How can a binder grip a surface where greasy side chains lie right beside charged and polar ones? This site on a DUF951 domain-containing protein from Eubacteriales combines a hydrophobic patch with histidines and a loop bearing lysines and a proline. Burying nonpolar surface pays, but any polar group stripped of water needs a new partner.

Target: MQLNVGDIITMKKKHPCGSSDWEVLRVGQDLRIKCLGCAHQLMIARRNIEKSIKKVSKDIPGKS

Starting design, an 82-residue minibinder: SNLSESERKEITEYYIRIFMKEMIDFMKKNGLSTKLKKAKYSAKEKSIILDPIYLLWFKYFDKIDSDRFNKVIREEFPNVIQ

This is the structural model for those sequences.
Amino acid sequence: MQLNVGDIITMKKKHPCGSSDWEVLRVGQDLRIKCLGCAHQLMIARRNIEKSIKKVSKDIPGKS
Amino acid sequence: SNLSESERKEITEYYIRIFMKEMIDFMKKNGLSTKLKKAKYSAKEKSIILDPIYLLWFKYFDKIDSDRFNKVIREEFPNVIQ
């Protein structure tokens, strides 16, 4: 699965804060992601998150 | 049949106990109060605590009843979640 900075990950299940959406802030050996509900950031291995992803939203309408 | 429901509840409680043990160990190692329902945590402390909560959630949520898991997390960490 290809993940890039700025992508929005929608998870299959809601986590305890009630949100399912995470923004990808950094891509490397691990991902840094930010919960859009509570703003918490964490580092997580791609393999630990890929099976939990419902969809990835990649389009951000034009702004530079 | 109720076999699957009973077995799923046992598996869920098993992983919740592991989750809680891992969280308490983390709290102790980081000098954080383990009086989870009474302690008041600063914004910085809440951020520190949320990290392992969510990492462990990602680790276990697909093995257990996620509604039950989320309920336990909210009940045991009321001064961190929300």

All structures and binding effects here are computed predictions, not experimental findings.

## Step 1: Met20, Leu32, Ser66 and Asn70

Problem: Do the binder swaps M20F, L32I, S66A and N70M disrupt association with the target?

Solution: Yes, predicted association is severely disrupted, and the starting design stays. Binder Asn70 originally hydrogen-bonds to the backbone of target Lys14 and rests against His15 and Pro16, while binder Ser66 touches target Lys13. The other two positions make no steady contact. The variant cannot be placed reliably. Methionine cannot replace the amide's hydrogen bond, a plausible cause, although no swap is isolated.

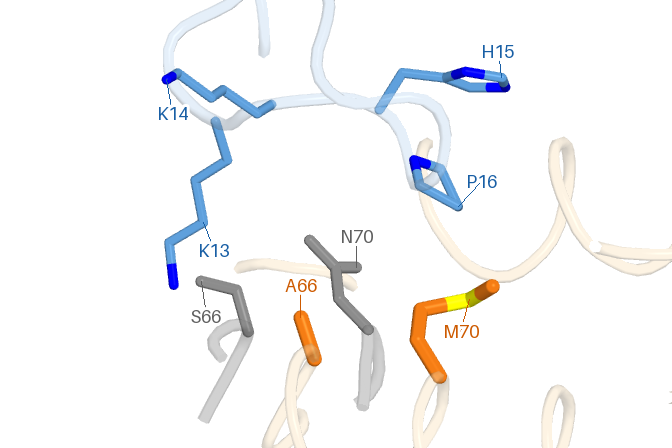
N70M and S66A beside target Lys13, Lys14, His15 and Pro16, with old side chains gray, new ones orange and target residues blue. These views use one predicted model apiece and draw its polar contacts as dashes; the text follows the consensus of the predictions, so the two can differ.

## Step 2: Trp57

Problem: What happens to affinity when W57I is introduced into the binder?

Solution: Predicted affinity falls, so tryptophan stays. From the second helix, binder Trp57 lies along the target loop from Lys13 to Pro16. With isoleucine, no dependable binding geometry emerges. A small branched side chain probably cannot cover the loop as the broad indole ring does.

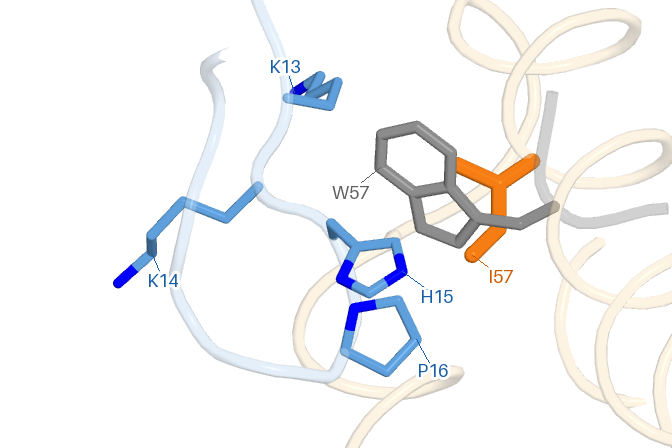
W57I beside target Lys13, Lys14, His15 and Pro16.

## Step 3: Tyr54 and Trp57

Problem: Is binding lower or higher after Y54P and W57Q?

Solution: Much lower, by prediction, and both swaps are dropped. Binder Tyr54 nestles among target His15, Pro16, Trp22, Cys38, His40 and Leu42, one helical turn from binder Trp57. Without these rings, the binder's placement is uncertain. Lost aromatic surface could explain this, as could proline distorting the helix.

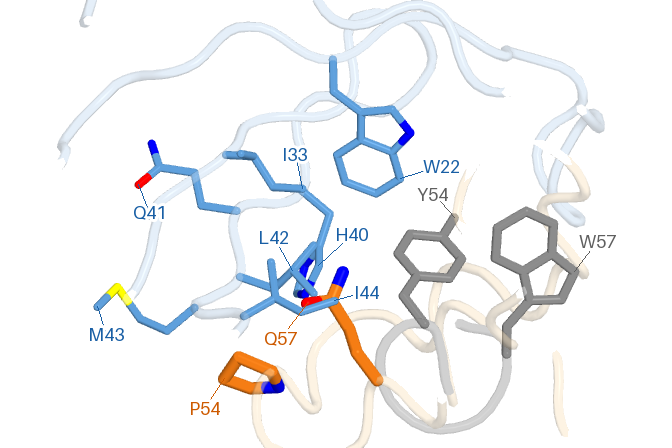
Y54P and W57Q, with the variant laid onto the earlier pose, near target Trp22, Ile33 and His40 through Ile44.

## Step 4: Ser47 and Phe61

Problem: Gain, loss or no change from S47N and F61I?

Solution: A predicted gain, making this the best design so far. Binder Ser47 only grazes target His40, whereas the longer Asn47 hydrogen-bonds to it. Farther along the second helix, binder Phe61 leans on target Lys13 and Ser52; isoleucine gives up Ser52 but keeps Lys13 and adds a backbone hydrogen bond with it. Either new bond could contribute.

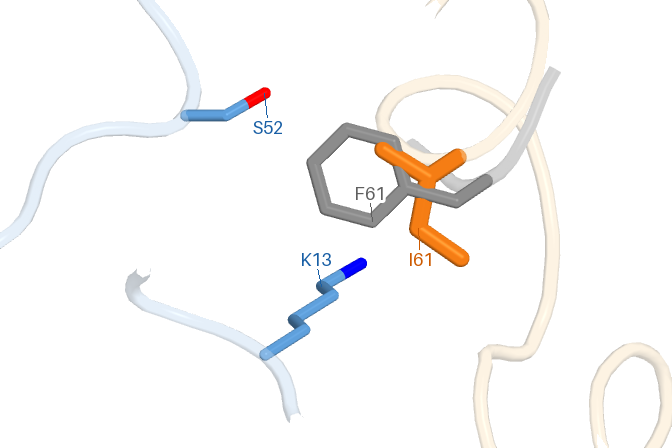
F61I beside target Lys13 and Ser52.

## Step 5: Leu50, Tyr54, Phe58 and Ile64

Problem: Would you expect L50K, Y54G, F58L and I64L to help the binder engage the target?

Solution: No, they are predicted to hinder engagement greatly, and none is kept. Binder Leu50 rests on target His40, binder Phe58 sits among target Met11, Trp22, Ile33, Ile44 and Ile49, and binder Ile64 brushes target Lys13. The variant has no trustworthy placement. Removing the Tyr54 ring while shrinking Phe58 and adding charge at position 50 probably dismantles the binder's nonpolar face.

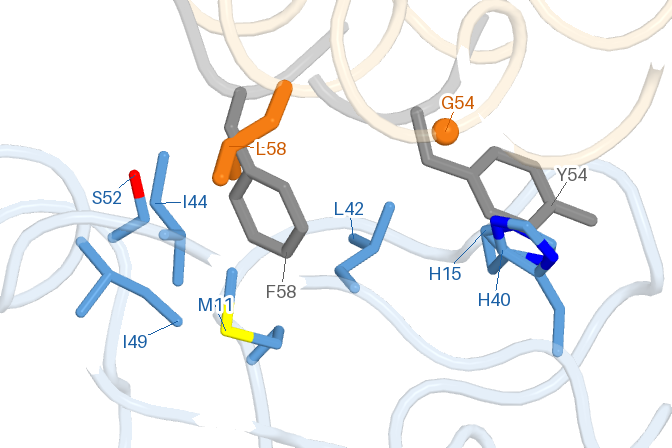
F58L and Y54G with target residues including Met11, His15, His40, Leu42 and Ile44.

## Step 6: Asp51

Problem: In brief, what is the expected effect of D51H?

Solution: It is expected to diminish binding, so aspartate stays. In the best design so far, binder Asp51 holds target His40 through both backbone and side-chain hydrogen bonding. The variant's contacts are uncertain, but a bulkier ring may fit poorly this close to the target strand.

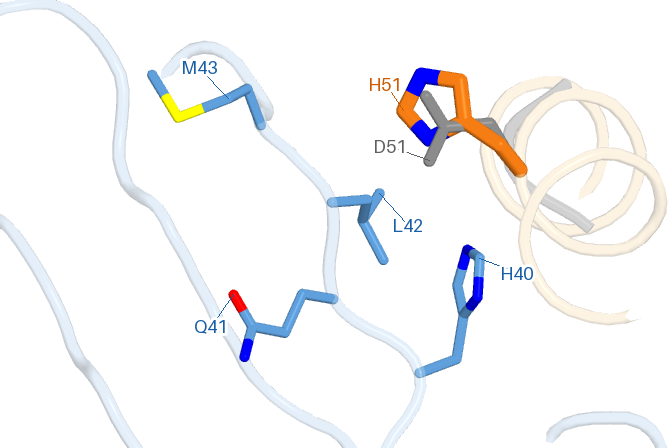
D51H beside target His40, Gln41, Leu42 and Met43.

## Step 7: Phe58

Problem: Does F58E disrupt the binder's association with the target?

Solution: Yes, modelled association is badly disrupted, and the swap is discarded. Binder Phe58 occupies the hydrophobic patch around target Met11, Trp22 and Ile44; with glutamate, no convincing complex appears. Burying a carboxylate there would cost its hydration without supplying a countercharge, which likely explains the loss.

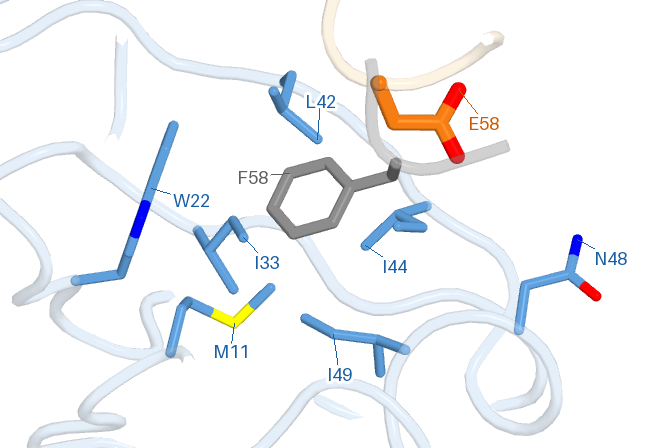
F58E amid target residues including Met11, Trp22, Ile33, Ile44 and Ile49.

## Step 8: Phe58 and Gln82

Problem: What happens to affinity when F58Y and Q82Y are introduced?

Solution: Computed affinity falls, and the pair is set aside. Binder Tyr58 stays in the patch, trades target Ile33 for Leu42 and hydrogen-bonds to Trp22. At the binder's tail, neither Gln82 nor Tyr82 steadily touches the target. These contacts do not explain the decline, and either swap could be responsible.

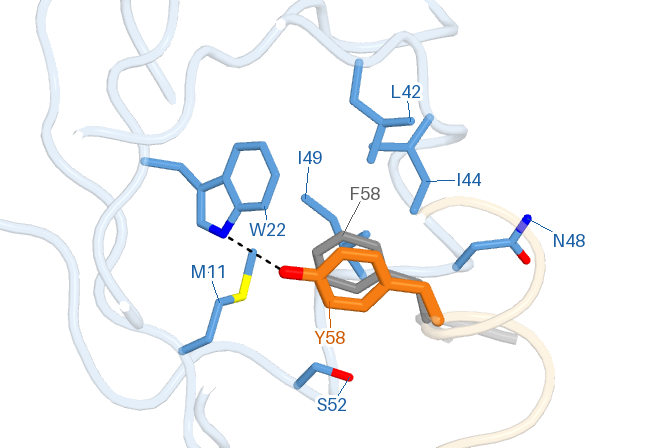
F58Y amid target residues including Met11, Trp22, Leu42, Ile44 and Ile49.

## Step 9: Asp51, Pro52, Phe58 and Asp62

Problem: Is binding lower or higher after D51T, P52K, F58Y and D62T?

Solution: Much higher, by prediction, and all four swaps carry forward. Binder Thr51 preserves the hydrogen bonding to target His40. Binder Tyr58 hydrogen-bonds to target Trp22 and fits against Met11, Ile44, Ile49 and Ser52. Binder Thr62 skims target Ser52, where aspartate also skimmed Lys51. Elsewhere, binder Tyr54 loses target Cys38, and binder Leu55 loses target Leu42.

Binder position 52 makes no steady contact before or after, but replacing proline may stabilize the second helix. Since F58Y also appears in step 8, its new hydrogen bond alone does not guarantee a gain. The credit belongs to the combination.

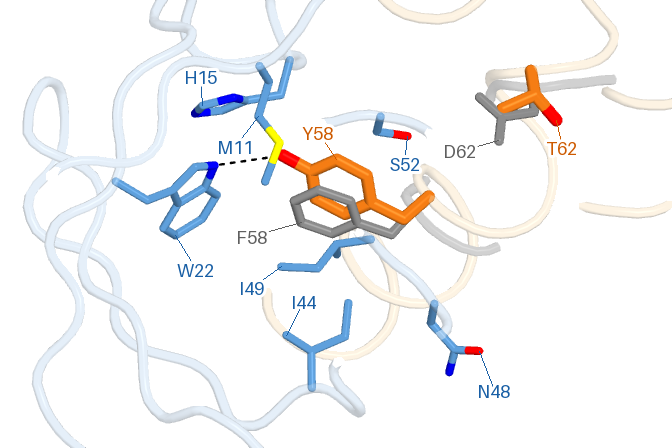
F58Y and D62T with target residues including Met11, Trp22, Ile44, Ile49 and Ser52.

## Step 10: Tyr54, Tyr58, Ser66 and Arg74

Problem: Gain, loss or no change from Y54S, Y58F, S66Q and R74M?

Solution: A large predicted loss, so none is kept. Binder Ser54 hydrogen-bonds to target His15 and touches Leu42, but forfeits most of tyrosine's packing. Binder Phe58 and Met74 still touch target Trp22 and Pro16, respectively, without their predecessors' hydrogen bonds. Binder Gln66 gains a bond to the backbone of target Lys14, and binder Leu55 regains target Leu42. These additions apparently cannot repay what is lost.

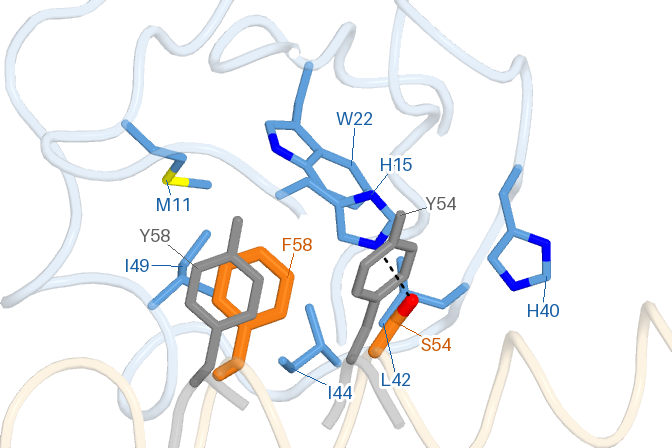
Y58F and Y54S with target residues including Met11, His15, Trp22, His40 and Leu42.

## Step 11: Arg8, Asn47, Leu55 and Ser66

Problem: Would you expect R8K, N47L, L55F and S66M to help engagement?

Solution: No, they are expected to hinder it severely, and all are dropped. Leucine cannot reproduce binder Asn47's hydrogen bond to target His40. Larger side chains may also crowd the places where binder Leu55 meets target Ile44 and binder Ser66 meets target Lys13. Binder Arg8 has no steady contact to lose. With the variant's docking unresolved, these explanations remain tentative.

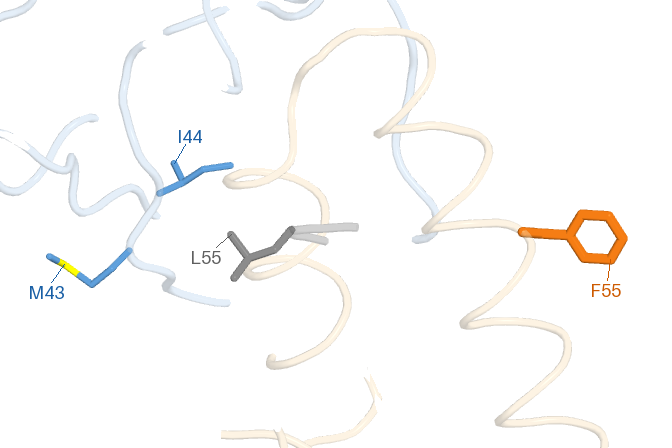
L55F, with the variant laid onto the earlier pose, beside target Met43 and Ile44.

## Step 12: Ser66

Problem: A short answer, please: what should S66A do to binding?

Solution: It is expected to enhance binding, and it joins the best design so far. Both serine and alanine touch target Lys13, so the contacts offer no clear explanation. Alanine may stabilize the binder's third helix or better suit lysine's hydrocarbon stem. This suggests that the loss in step 1 comes from the accompanying swaps, although the background differs.

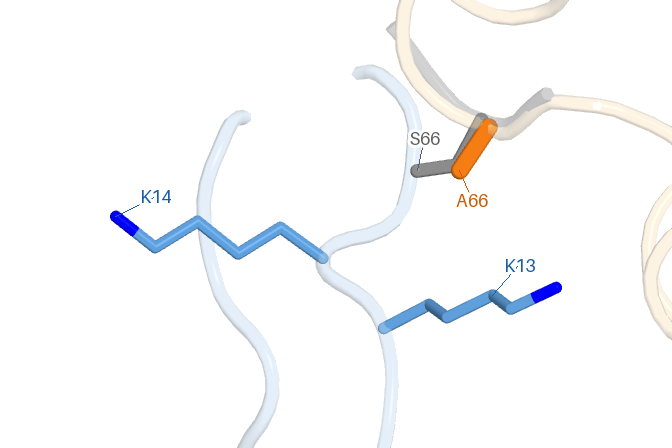
S66A beside target Lys13 and Lys14.

## Step 13: Ile61, Ile64, Ile73 and Ile81

Problem: Do I61T, I64D, I73L and I81V disrupt association?

Solution: Yes, predicted association suffers greatly, and the isoleucines stay. Binder Ile61 and, lightly, Ile64 meet target Lys13; binder Ile73 and, lightly, Ile81 meet target Pro16. The variant yields no reliable arrangement. Aspartate near lysine might look attractive, but adding polarity and reshaping these side chains may loosen the packing around the target loop or within the binder.

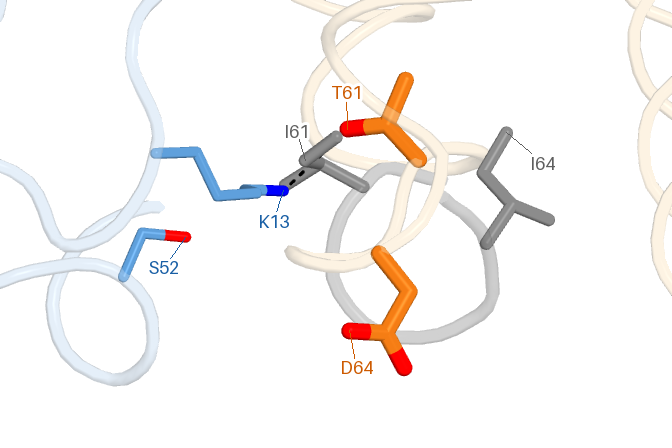
I61T and I64D beside target Lys13 and Ser52.

## Step 14: Tyr54 and Thr62

Problem: What happens to affinity with Y54V and T62E?

Solution: Predicted affinity falls sharply, and neither swap survives. Binder Tyr54 spans target His15, Pro16, Trp22, His40 and Leu42, whereas binder Thr62 merely brushes target Lys13, Lys51 and Ser52. The new contacts cannot be trusted. Valine's short reach is the likelier cause, consistent with every other variant lacking this ring, but glutamate may contribute.

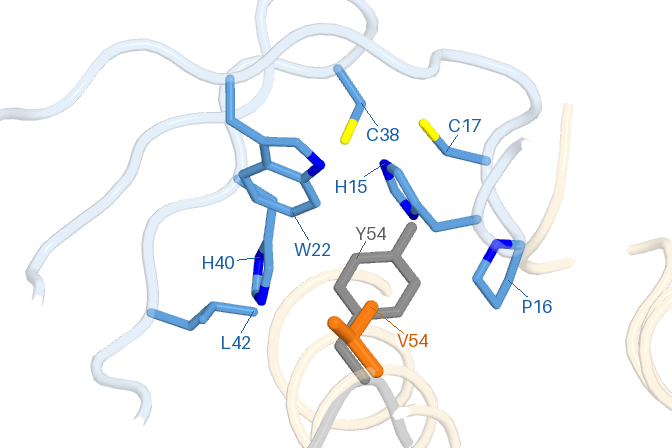
Y54V amid target His15, Pro16, Cys17, Trp22, Cys38, His40 and Leu42.

## Step 15: Leu50

Problem: Is binding lower or higher after L50S?

Solution: Far lower, as modelled, so leucine stays. Binder Leu50 contacts only target His40, yet serine leaves the complex poorly defined. Leucine may shield the neighboring hydrogen bonds from water or support its own helix, jobs that a small polar residue does poorly.

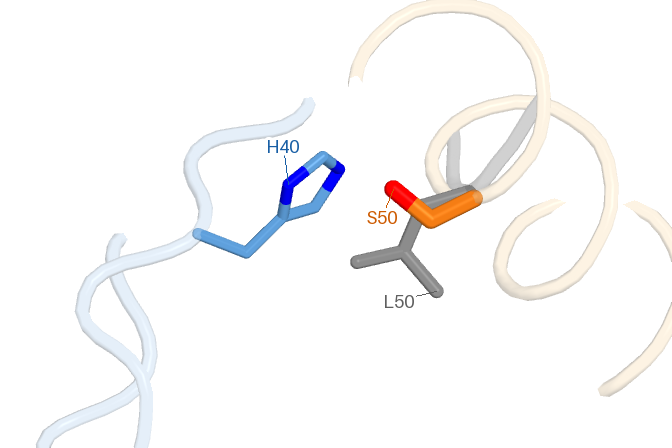
L50S beside target His40.

## Step 16: Thr51, Leu55, Tyr58 and Ile81

Problem: Gain, loss or no change from T51S, L55I, Y58F and I81V?

Solution: A predicted loss, and the swaps are not kept. Binder Ser51 retains the hydrogen bonding to target His40, binder position 55 shifts from target Ile44 to Leu42, and binder Val81 settles more fully on target Pro16. Binder Phe58 fills the patch but lacks the hydrogen bond to target Trp22. That bond or the shifted packing may matter, though neither is tested alone.

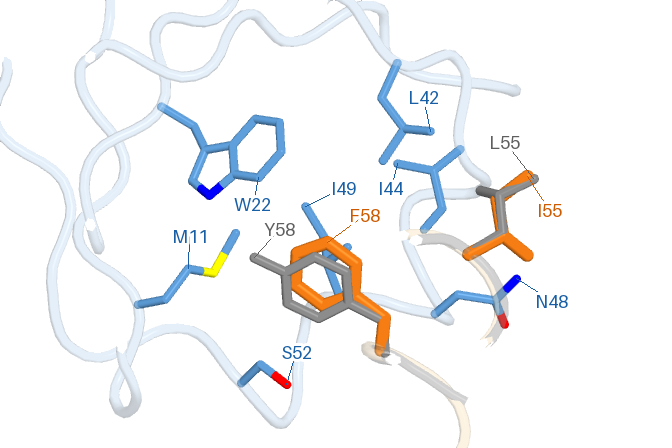
Y58F and L55I with target residues including Met11, Trp22, Leu42, Ile44 and Ile49.

## What this target wants

The best design overall comes from step 12. It carries S47N, D51T, P52K, F58Y, F61I, D62T and S66A, and is predicted to bind far better than the start, with a confidently modelled interface.

Final design: SNLSESERKEITEYYIRIFMKEMIDFMKKNGLSTKLKKAKYSAKEKNIILTKIYLLWYKYITKIDADRFNKVIREEFPNVIQ

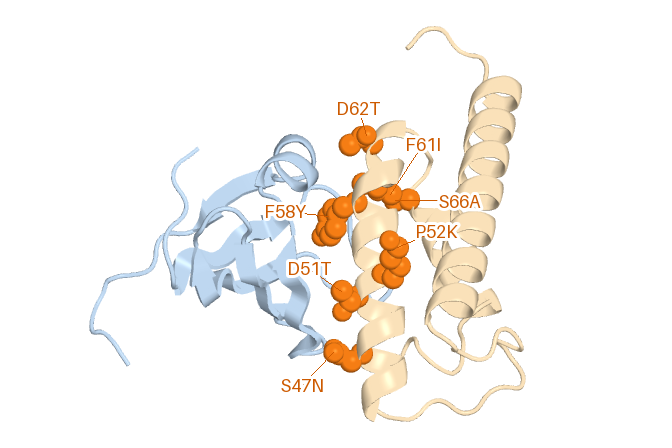
The final complex, with the target pale blue, the binder pale orange and side chains that differ from the start as orange spheres.

The predictions favor a binder helix with an aromatic face: Tyr54 between the target's loop and strands, Trp57 along that loop, and a ring at position 58 in the hydrophobic patch. The best combination uses tyrosine there, hydrogen-bonded to target Trp22, and has no proline at binder position 52.

Around target His40, they favor the binder's nonpolar Leu50 flanked by compact hydrogen-bonding residues, Asn47 and Thr51. Target Lys13 suits nonpolar partners, binder Ile61 and Ala66. From the binder's third helix, Asn70 and Arg74 hydrogen-bond to the target loop's backbone while Ile73 covers its proline.

Single swaps argue against negative charge at binder position 58, histidine at 51, and smaller side chains at 50 or 57. Combined swaps also warn against losing the ring at 54.